# Tuning a minibinder against a pentapeptide repeat protein

The target is a pentapeptide repeat-containing protein from Ktedonobacterales, possibly a single domain of it.

Target sequence: MAKQELVDLLKQGVPVWNAWREQNPSILLDLQEVALPEADLPGADLTGADLNKAMLTGADLEGADLSHATLEGAKLFRANIEKADLRGEDLSHAKLYYATLEGANLREADLTGANLSFANLAGANLTGACFKGADLTGADMTGAKGL

Starting binder, 64 residues: EDRKFYIKKIGDKEYHIVIDDDEDIEYWFIVSYKENGKTIQKSKKVSEKEAKELIKKYGKKFVR

Modelled complex:
């Protein structure tokens, strides 16, 4: 499916997107470099999506399923990723400063070189996550697991 | 990716002025505080002129 068709479908709202995902589980989600600032995506099924270098500044991804997605170099400044499923996620070099990841599942996630300055990681599950080269200045890690 | 943070704590709140110049230069005023043990952050995009005024009012030395 063409990238613009995927973006248009996302903009119809999460219930429409998730119903389409259920019917099309094997379609590759190429969302590289898409511009989705302030997008309203709570609970979206983005499993396995390629969101590398996507512009998601201020997006609402609360409770989204991003397991095994790729977000390498994605811009997530101020994004709401609270309680999202990020298992096995490639977040290397992602720009997550001031993002909230409170209660997010980051098991086995790759955060190599990510900027997490002033991010809220309270209660997040970090078991097996890699933080090599990550910037955690001012991050809230209260109650995080797997440290 | 030059980001600049100006931070001032007043009472139970932290006031952050963020200059985000990753692609286009953007200025953000962010208020951070605890509510029932949870960190709450509220943000507002501001003009360059407003950011300079806020830095005079709230800012401190860069933390980075």
């Amino acid at each position: 499916m063409a990238k613009q068709e995927l973006v248009d479908l996302l903009k119809q709202g999460v219930p429409v997107w998730n119903a389409w995902r259920e019917q099309n589980p094997s379609i590759l989600l190429d969302l590289q470099e898409v511009a989705l600032p302030e997008a309203d995506l709570p609970g979206a099924d983005l499993t396995g999506a390629d969101l590398n270098k996507a512009m998601l500044t201020g997006a609402d991804l609360e409770g989204a399923d991003l397991s095994h997605a790729t977000l390498e170099g994605a811009k997530l400044f101020r994004a709401n990723i609270e309680k999202a499923d990020l298992r096995g996620e490639d977040l290397s070099h992602a720009k997550l400063y001031y993002a909230t990841l409170e209660g997010a599942n980051l098991r086995e996630a790759d955060l190599t070189g990510a900027n997490l300055s002033f991010a809220n990681l309270a209660g997040a599950n970090l078991t097996g996550a890699c933080f090599k080269g990550a910037d955690l200045t001012g991050a809230d890690m209260t109650g995080a697991k797997g440290l | 990716e030059d980001r600049k943070f100006y931070i001032k704590k007043i009472g139970d709140k932290e006031y952050h002025i963020v200059i985000d110049d990753d692609e286009d230069i953007e200025y953000w005023f962010i208020v951070s505080y605890k509510e029932n043990g949870k960190t709450i952050q509220k943000s507002k995009k501001v003009s360059e002129k407003e950011a300079k005024e806020l830095i005079k009012k709230y800012g401190k030395k860069f933390v980075r």

All structures and outcomes here are computed, not measured in the lab.

The binder lays its strands across a patch of target loops. Binder F5, I7, H16, V18, W28 and I30 cover the target's aromatic F77, Y98 and F118, while binder R3 rests on target Y97. Around them, binder D20 and D22 pair with target K75, binder K34 with target D140, and binder R64 with target D135.

Mutations are always in the binder. Each variant is made from, and compared with, the best design so far, called the current lead.

## 1. V18I+K34G

True or false: V18I+K34G strengthens predicted binding.

Prediction: False; binding gets far weaker.

In the starting design, V18 on strand 2 rests against target Y98, and K34 on strand 3 forms a salt bridge with target D140. The variant cannot be placed reliably on the target, so its contacts are unknown. Isoleucine may crowd the interface, or glycine may loosen the strand. The lead stays.

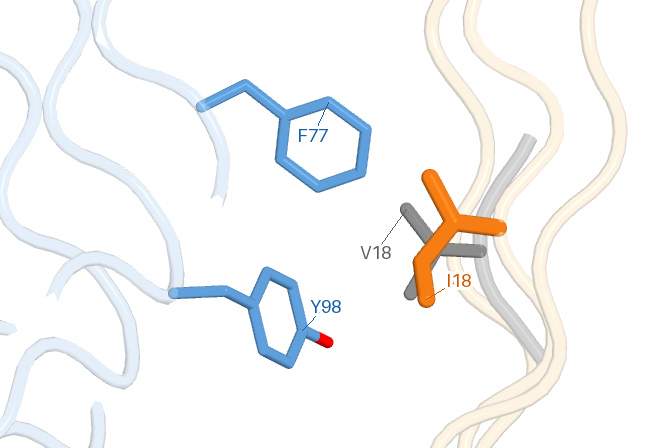
V18I near target F77 and Y98, with the old side chain gray, the new one orange and target residues blue. Only one of the repeated predictions is pictured each time, with dashes for its possible hydrogen bonds; the text goes by what most predictions agree on, which may be fewer bonds.

## 2. R3F

Does R3F leave the predicted affinity intact?

Prediction: No, affinity actually increases.

In the N-terminal loop, arginine lies against target Y97. Phenylalanine keeps that contact and also reaches target S117, although binder F5 slips off target Y98. An uncharged side chain may suit this aromatic surface better. R3F becomes the current lead.

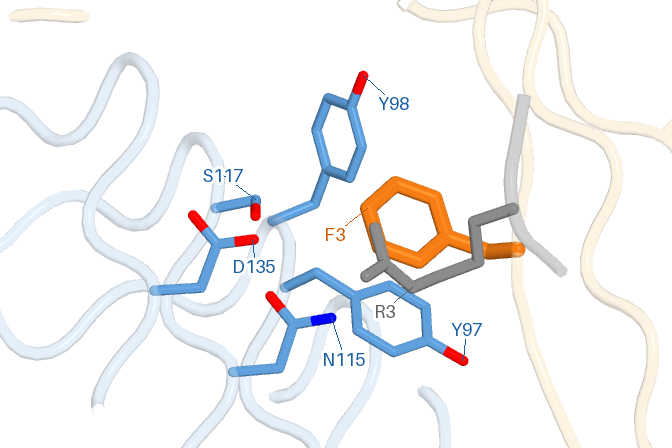
R3F beside target Y97, Y98 and S117.

## 3. W28D

What does W28D do to the modelled strength of the complex?

Prediction: It weakens it.

W28 on strand 3 covers target F77 and R78. Aspartate still touches F77 and makes a salt bridge to R78. Binder E26 and K45 gain bridges to target R78 and E38, respectively, but K45 also nears the like-charged R78, and binder S43 loses its hydrogen bond there. The new charge pairs apparently cannot replace the broad indole ring, and the lead keeps W28.

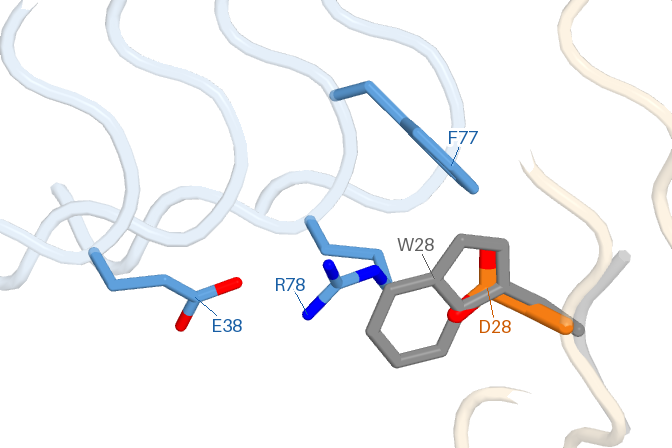
W28D with target E38, F77 and R78.

## 4. Q41N+R64F

Suppose someone swapped in Q41N+R64F. Would that be an upgrade for predicted binding?

Prediction: No, a downgrade.

Q41 on strand 4 hydrogen-bonds to the backbone of target F118, whereas the shorter asparagine only brushes F118 and Y98. R64 on strand 5 merely grazes target T137 in this lead, and phenylalanine finds no lasting partner. Binder S43 also lets go of target R78. The lost hydrogen bonds may matter, but the two mutations cannot be separated. Neither is kept.

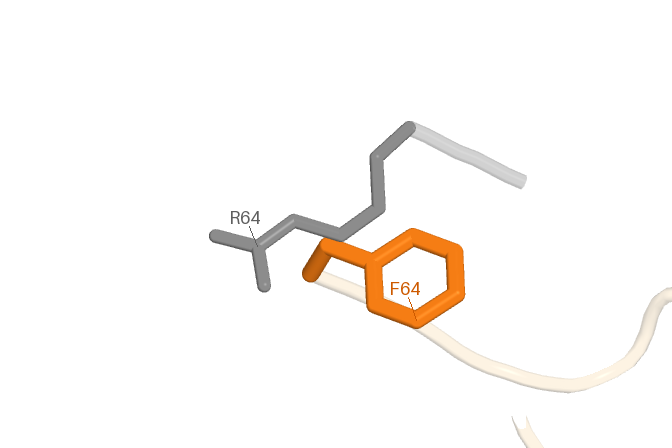
R64F, with the old binder laid onto the new pose and no target residue close enough to draw.

## 5. D20F

If D20F were adopted, would it be worth keeping for predicted binding?

Prediction: No, binding declines with it.

D20 on strand 2 pairs with target K75, touches F77 and Y97, and hydrogen-bonds to Y97. Phenylalanine retains only the packing against Y97, and binder V18 loses touch with F77. Despite the nearby rings, this spot seems to need a small, charged hydrogen-bond acceptor. D20 stays.

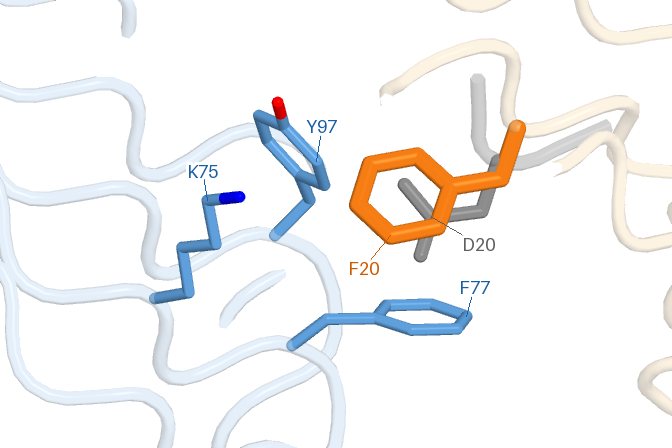
D20F among target K75, F77 and Y97.

## 6. F3V+K60M

True or false: F3V+K60M strengthens predicted binding.

Prediction: True, binding improves.

Valine at loop position 3 keeps target Y97 but gives up S117, while binder F5 gains contact with both Y98 and S117. The smaller neighbour may leave F5 room to settle. Loop position 60 makes no lasting target contact as lysine or methionine, though an indirect effect is possible. Both mutations enter the current lead.

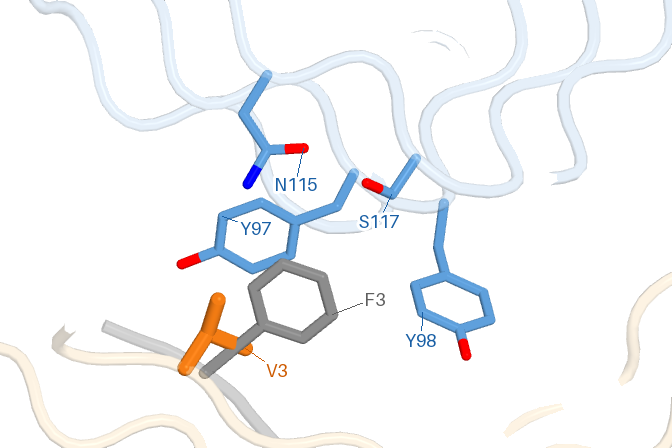
F3V near target Y97, Y98 and S117.

## 7. H16F+E23R

Does H16F+E23R leave the predicted affinity intact?

Prediction: No, affinity drops sharply.

H16 on strand 2 sits against target Y98 and F118 and hydrogen-bonds to Y98. Phenylalanine preserves the packing but cannot make that bond, and binder Q41 loses its own bond to the F118 backbone. At loop position 23, arginine leans on target M55, which glutamate only skimmed. Losing histidine's polar ring is a plausible cause, though the charge reversal could contribute. The lead is unchanged.

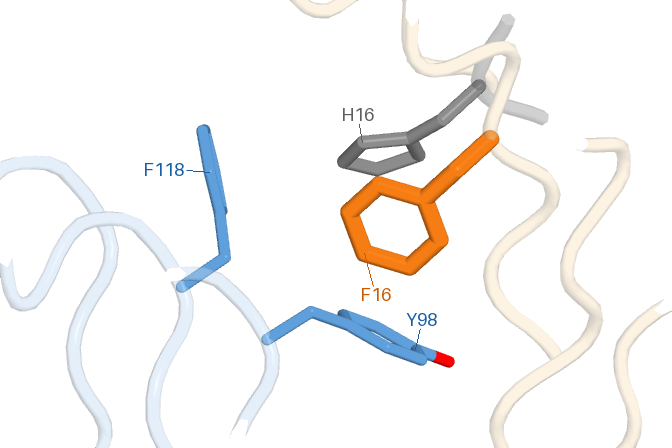
H16F against target Y98 and F118.

## 8. D20V+I30E

What does D20V+I30E do to the modelled strength of the complex?

Prediction: It weakens it.

Valine at 20 touches target F77 but gives up aspartate's links to K75 and Y97. On strand 3, glutamate meets target Y98 as I30 did, bringing charge to a hydrophobic contact. Binder E1 picks up target K95 and Y97, while binder D22 loses its bridge to K95. The result fits the earlier cost of replacing D20, though I30E may add to it. Both are dropped.

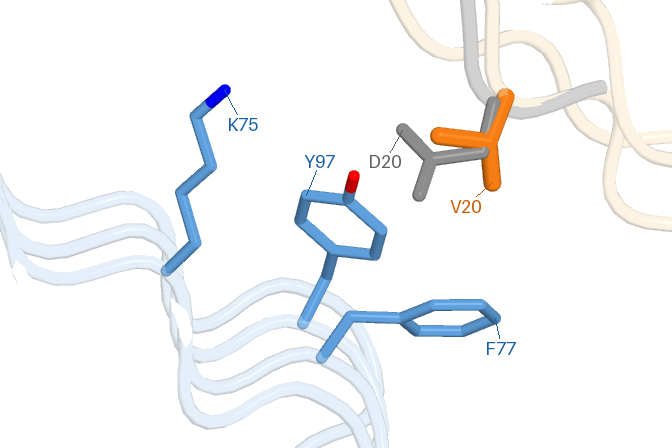
D20V with target K75, F77 and Y97.

## 9. I30A+R64H

Suppose someone swapped in I30A+R64H. Would predicted binding be upgraded?

Prediction: No, it is a large downgrade.

Alanine scarcely reaches target Y98, which I30 covers. In this lead, R64 hydrogen-bonds to target S117 and pairs with D135; histidine keeps the hydrogen bond and touches T137, but loses the salt bridge. The bond from binder S43 to target R78 also goes. A gap beside Y98 and the missing charge pair could both hurt, and the lead stands.

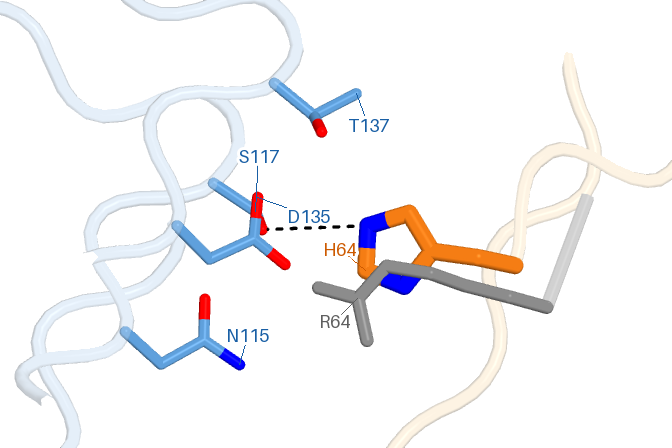
R64H near target S117, D135 and T137.

## 10. H16L+Q41R

If H16L+Q41R were adopted, would it be worth keeping for predicted binding?

Prediction: No, binding declines steeply.

Leucine at 16 loses histidine's hold on target Y98 and F118. Arginine at 41 keeps the bond to the F118 backbone and adds others to Y98 and the A99 backbone. Binder E1 and R64 gain peripheral contacts, but binder F5 and V18 leave Y98, and binder T39 stops bonding to target D140. Arginine's additions seem not to make up for the disrupted packing. The pair is discarded.

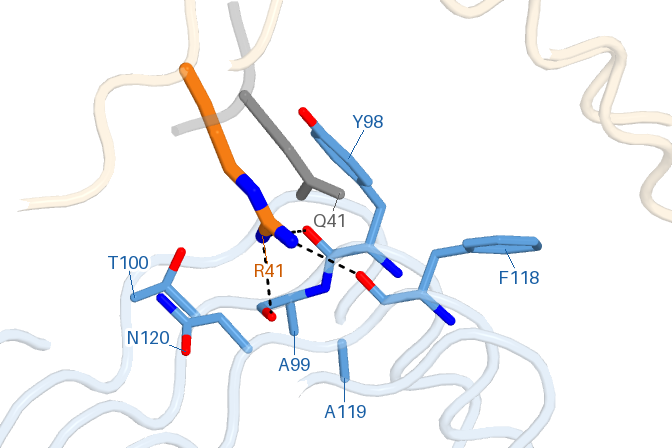
Q41R beside target Y98, A99 and F118.

## 11. V3F+Q41R

True or false: V3F+Q41R strengthens predicted binding.

Prediction: False; binding gets weaker.

Phenylalanine at 3 adds target N115 to valine's contact with Y97, but binder F5 comes away from Y98 and S117. Arginine at 41 retains glutamine's backbone bond to target F118 and also packs against that residue. The phenylalanines at 3 and 5 may compete for space, although arginine could also be responsible. The lead holds.

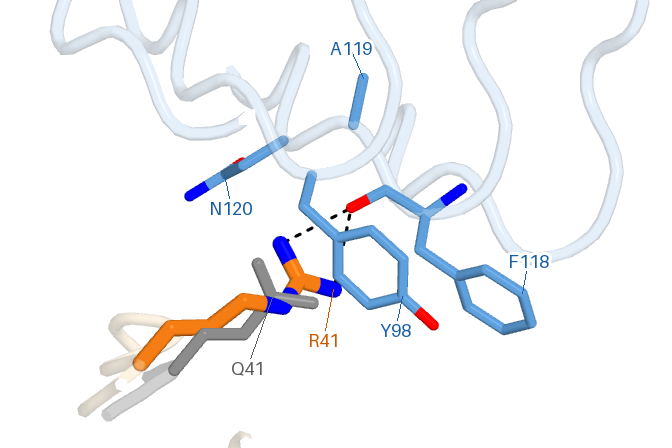
Q41R near target Y98, F118 and N120.

## 12. F5M+K34M

Does F5M+K34M leave the predicted affinity intact?

Prediction: Yes, affinity is about the same.

On strand 1, flexible methionine keeps F5's contacts with target Y98 and F118 and trades S117 for Y97. Methionine at 34 gives up the bridge to target D140. Binder D20 stops packing on target Y97, and binder S43 releases R78. Unless the effects cancel, neither the ring at 5 nor the charge at 34 looks essential. The lead is retained.

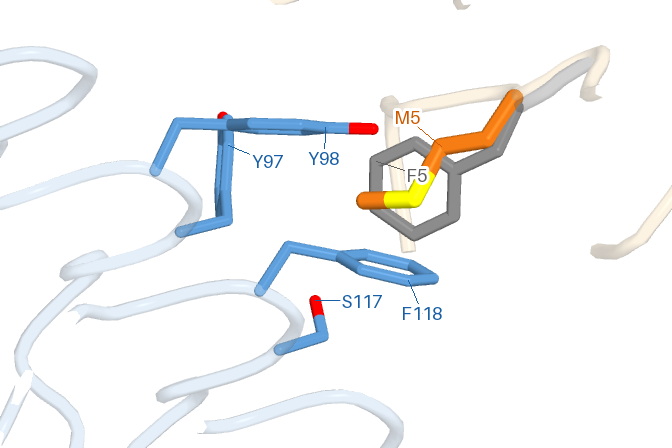
F5M with target Y97, Y98, S117 and F118.

## 13. V3F+F5Y

What does V3F+F5Y do to the modelled strength of the complex?

Prediction: It strengthens it.

Phenylalanine at 3 now spans target Y97, Y98 and S117, where valine touched only Y97. Tyrosine at 5 yields Y98 and S117 and stays on F118. Binder D2 moves against target K95 and Y97, bonding to Y97 through the backbone, while binder D22 loses its K95 bridge. The two rings appear to share the surface well, so the credit goes to the pair. This becomes the current lead.

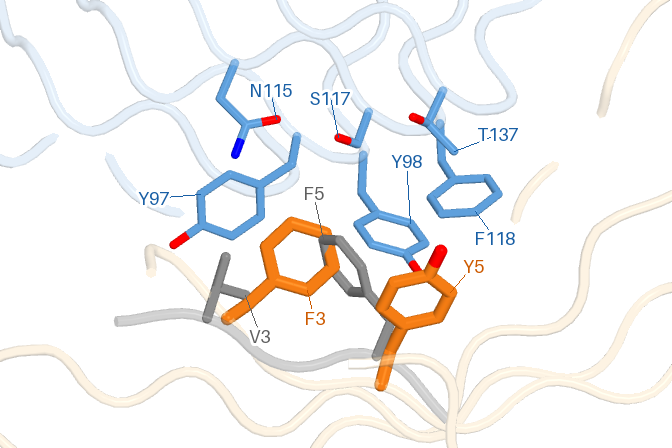
V3F and F5Y along target Y97, Y98, S117 and F118.

## 14. W28M

Suppose someone swapped in W28M. Would that be an upgrade for predicted binding?

Prediction: No, a downgrade.

Methionine touches target F77 and R78 just as tryptophan does, and binder E23 gains contact with target M55. The contacts alone do not explain the loss. Since aspartate also fared worse, the likely need is a broad, flat ring that can stack with phenylalanine and arginine. W28 remains.

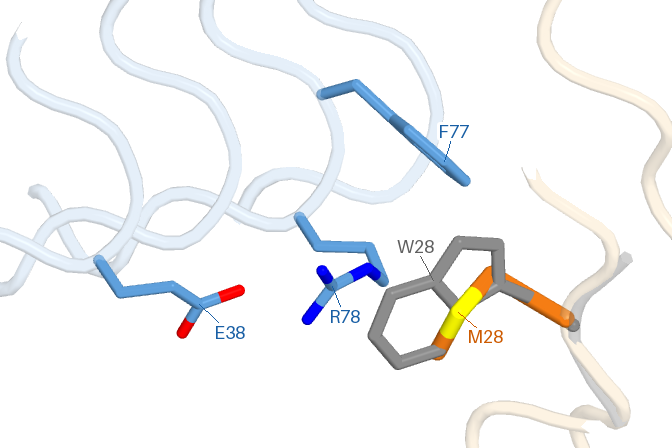
W28M near target E38, F77 and R78.

## 15. S43A

If S43A were adopted, would it be worth keeping for predicted binding?

Prediction: Not especially; binding barely changes.

In this lead, S43 on strand 4 only grazes target R78, and alanine does likewise. The serine hydroxyl seems to contribute little here, and the lead is left as it is.

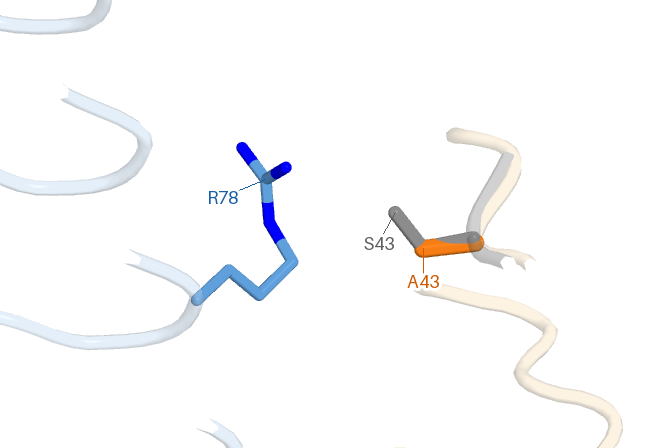
S43A beside target R78.

## 16. D2F+V18M

True or false: D2F+V18M strengthens predicted binding.

Prediction: False; binding gets much weaker.

D2 in the N-terminal loop nestles against target K95, Y97 and N115, with hydrogen bonds to Y97 and N115. Phenylalanine holds none of these. Methionine at 18 adds target Y97 to valine's F77 and Y98, yet binder F3 leaves Y98 and binder D20 leaves F77. Binder D22 regains its bridge to K95. A detached loop, crowding at 18, or both could explain the fall. Neither mutation is kept.

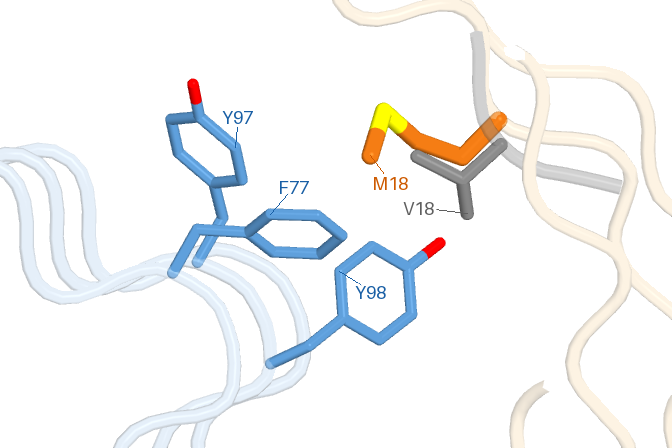
V18M among target F77, Y97 and Y98.

## 17. I7L+E23M

Does I7L+E23M leave the predicted affinity intact?

Prediction: Yes, affinity is essentially unchanged.

I7 on strand 1 touches target F118, a contact leucine does not sustain. Methionine at 23 settles on target M55, which glutamate hardly reaches. These hydrophobic contacts may be minor, or may offset each other. The lead stays.

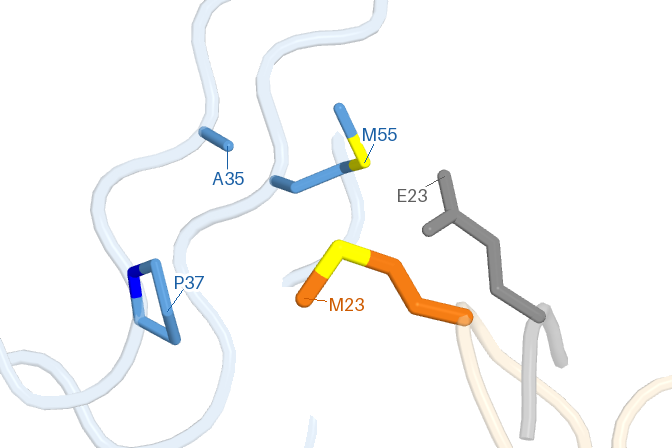
E23M near target A35, P37 and M55.

## 18. F3Y+Q41D

What does F3Y+Q41D do to the modelled strength of the complex?

Prediction: Nothing notable.

Tyrosine at 3 keeps target Y97 and Y98 and turns the S117 contact into a hydrogen bond. Aspartate at 41, shorter than glutamine, loses the bond to the target F118 backbone. One bond may compensate for the other, or neither may matter much. The lead is unchanged.

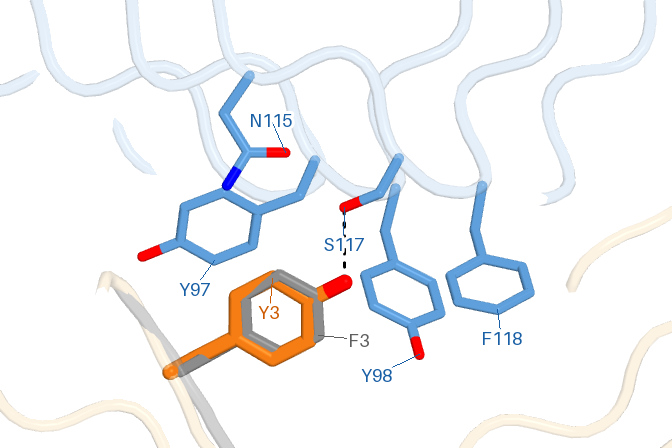
F3Y with target Y97, Y98 and S117.

## What this target wants

The best design is variant 13, which carries R3F+F5Y+K60M relative to the start. It is predicted to bind far better than the starting design, with a confidently modelled interface.

Final sequence: EDFKYYIKKIGDKEYHIVIDDDEDIEYWFIVSYKENGKTIQKSKKVSEKEAKELIKKYGMKFVR

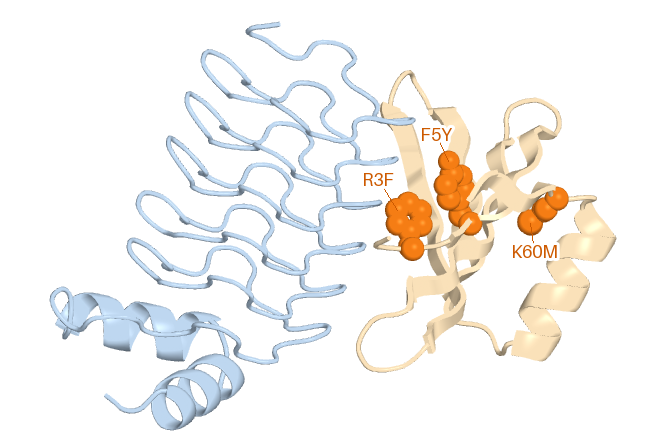
The final complex, with the target pale blue, the binder pale orange and side chains that differ from the start as orange spheres.

The predictions favor close coverage of target F77, Y97, Y98 and F118, supported by well-placed polar groups. Single mutations give the clearest guidance: a broad aromatic at binder position 28 over target F77 and R78, aspartate at 20 for target K75 and Y97, and phenylalanine rather than arginine at 3. Positions 3 and 5 are best chosen together, with F3 and Y5 the most favored pairing tried.

Paired mutations suggest, less firmly, keeping binder H16 for its hydrogen-bonding ring, compact V18 and hydrophobic I30 against target Y98, and polar D2 beside target Y97 and N115. Binder Q41 and R64 also look worth retaining, while positions 7, 23 and 43 appear more forgiving, as does 34 with methionine.

The predictions argue against replacing H16 or D20 with purely hydrophobic residues, shrinking W28 or I30, and enlarging V18. Extra contacts or salt bridges alone are a poor guide, since several variants gain them and are still predicted to bind more weakly.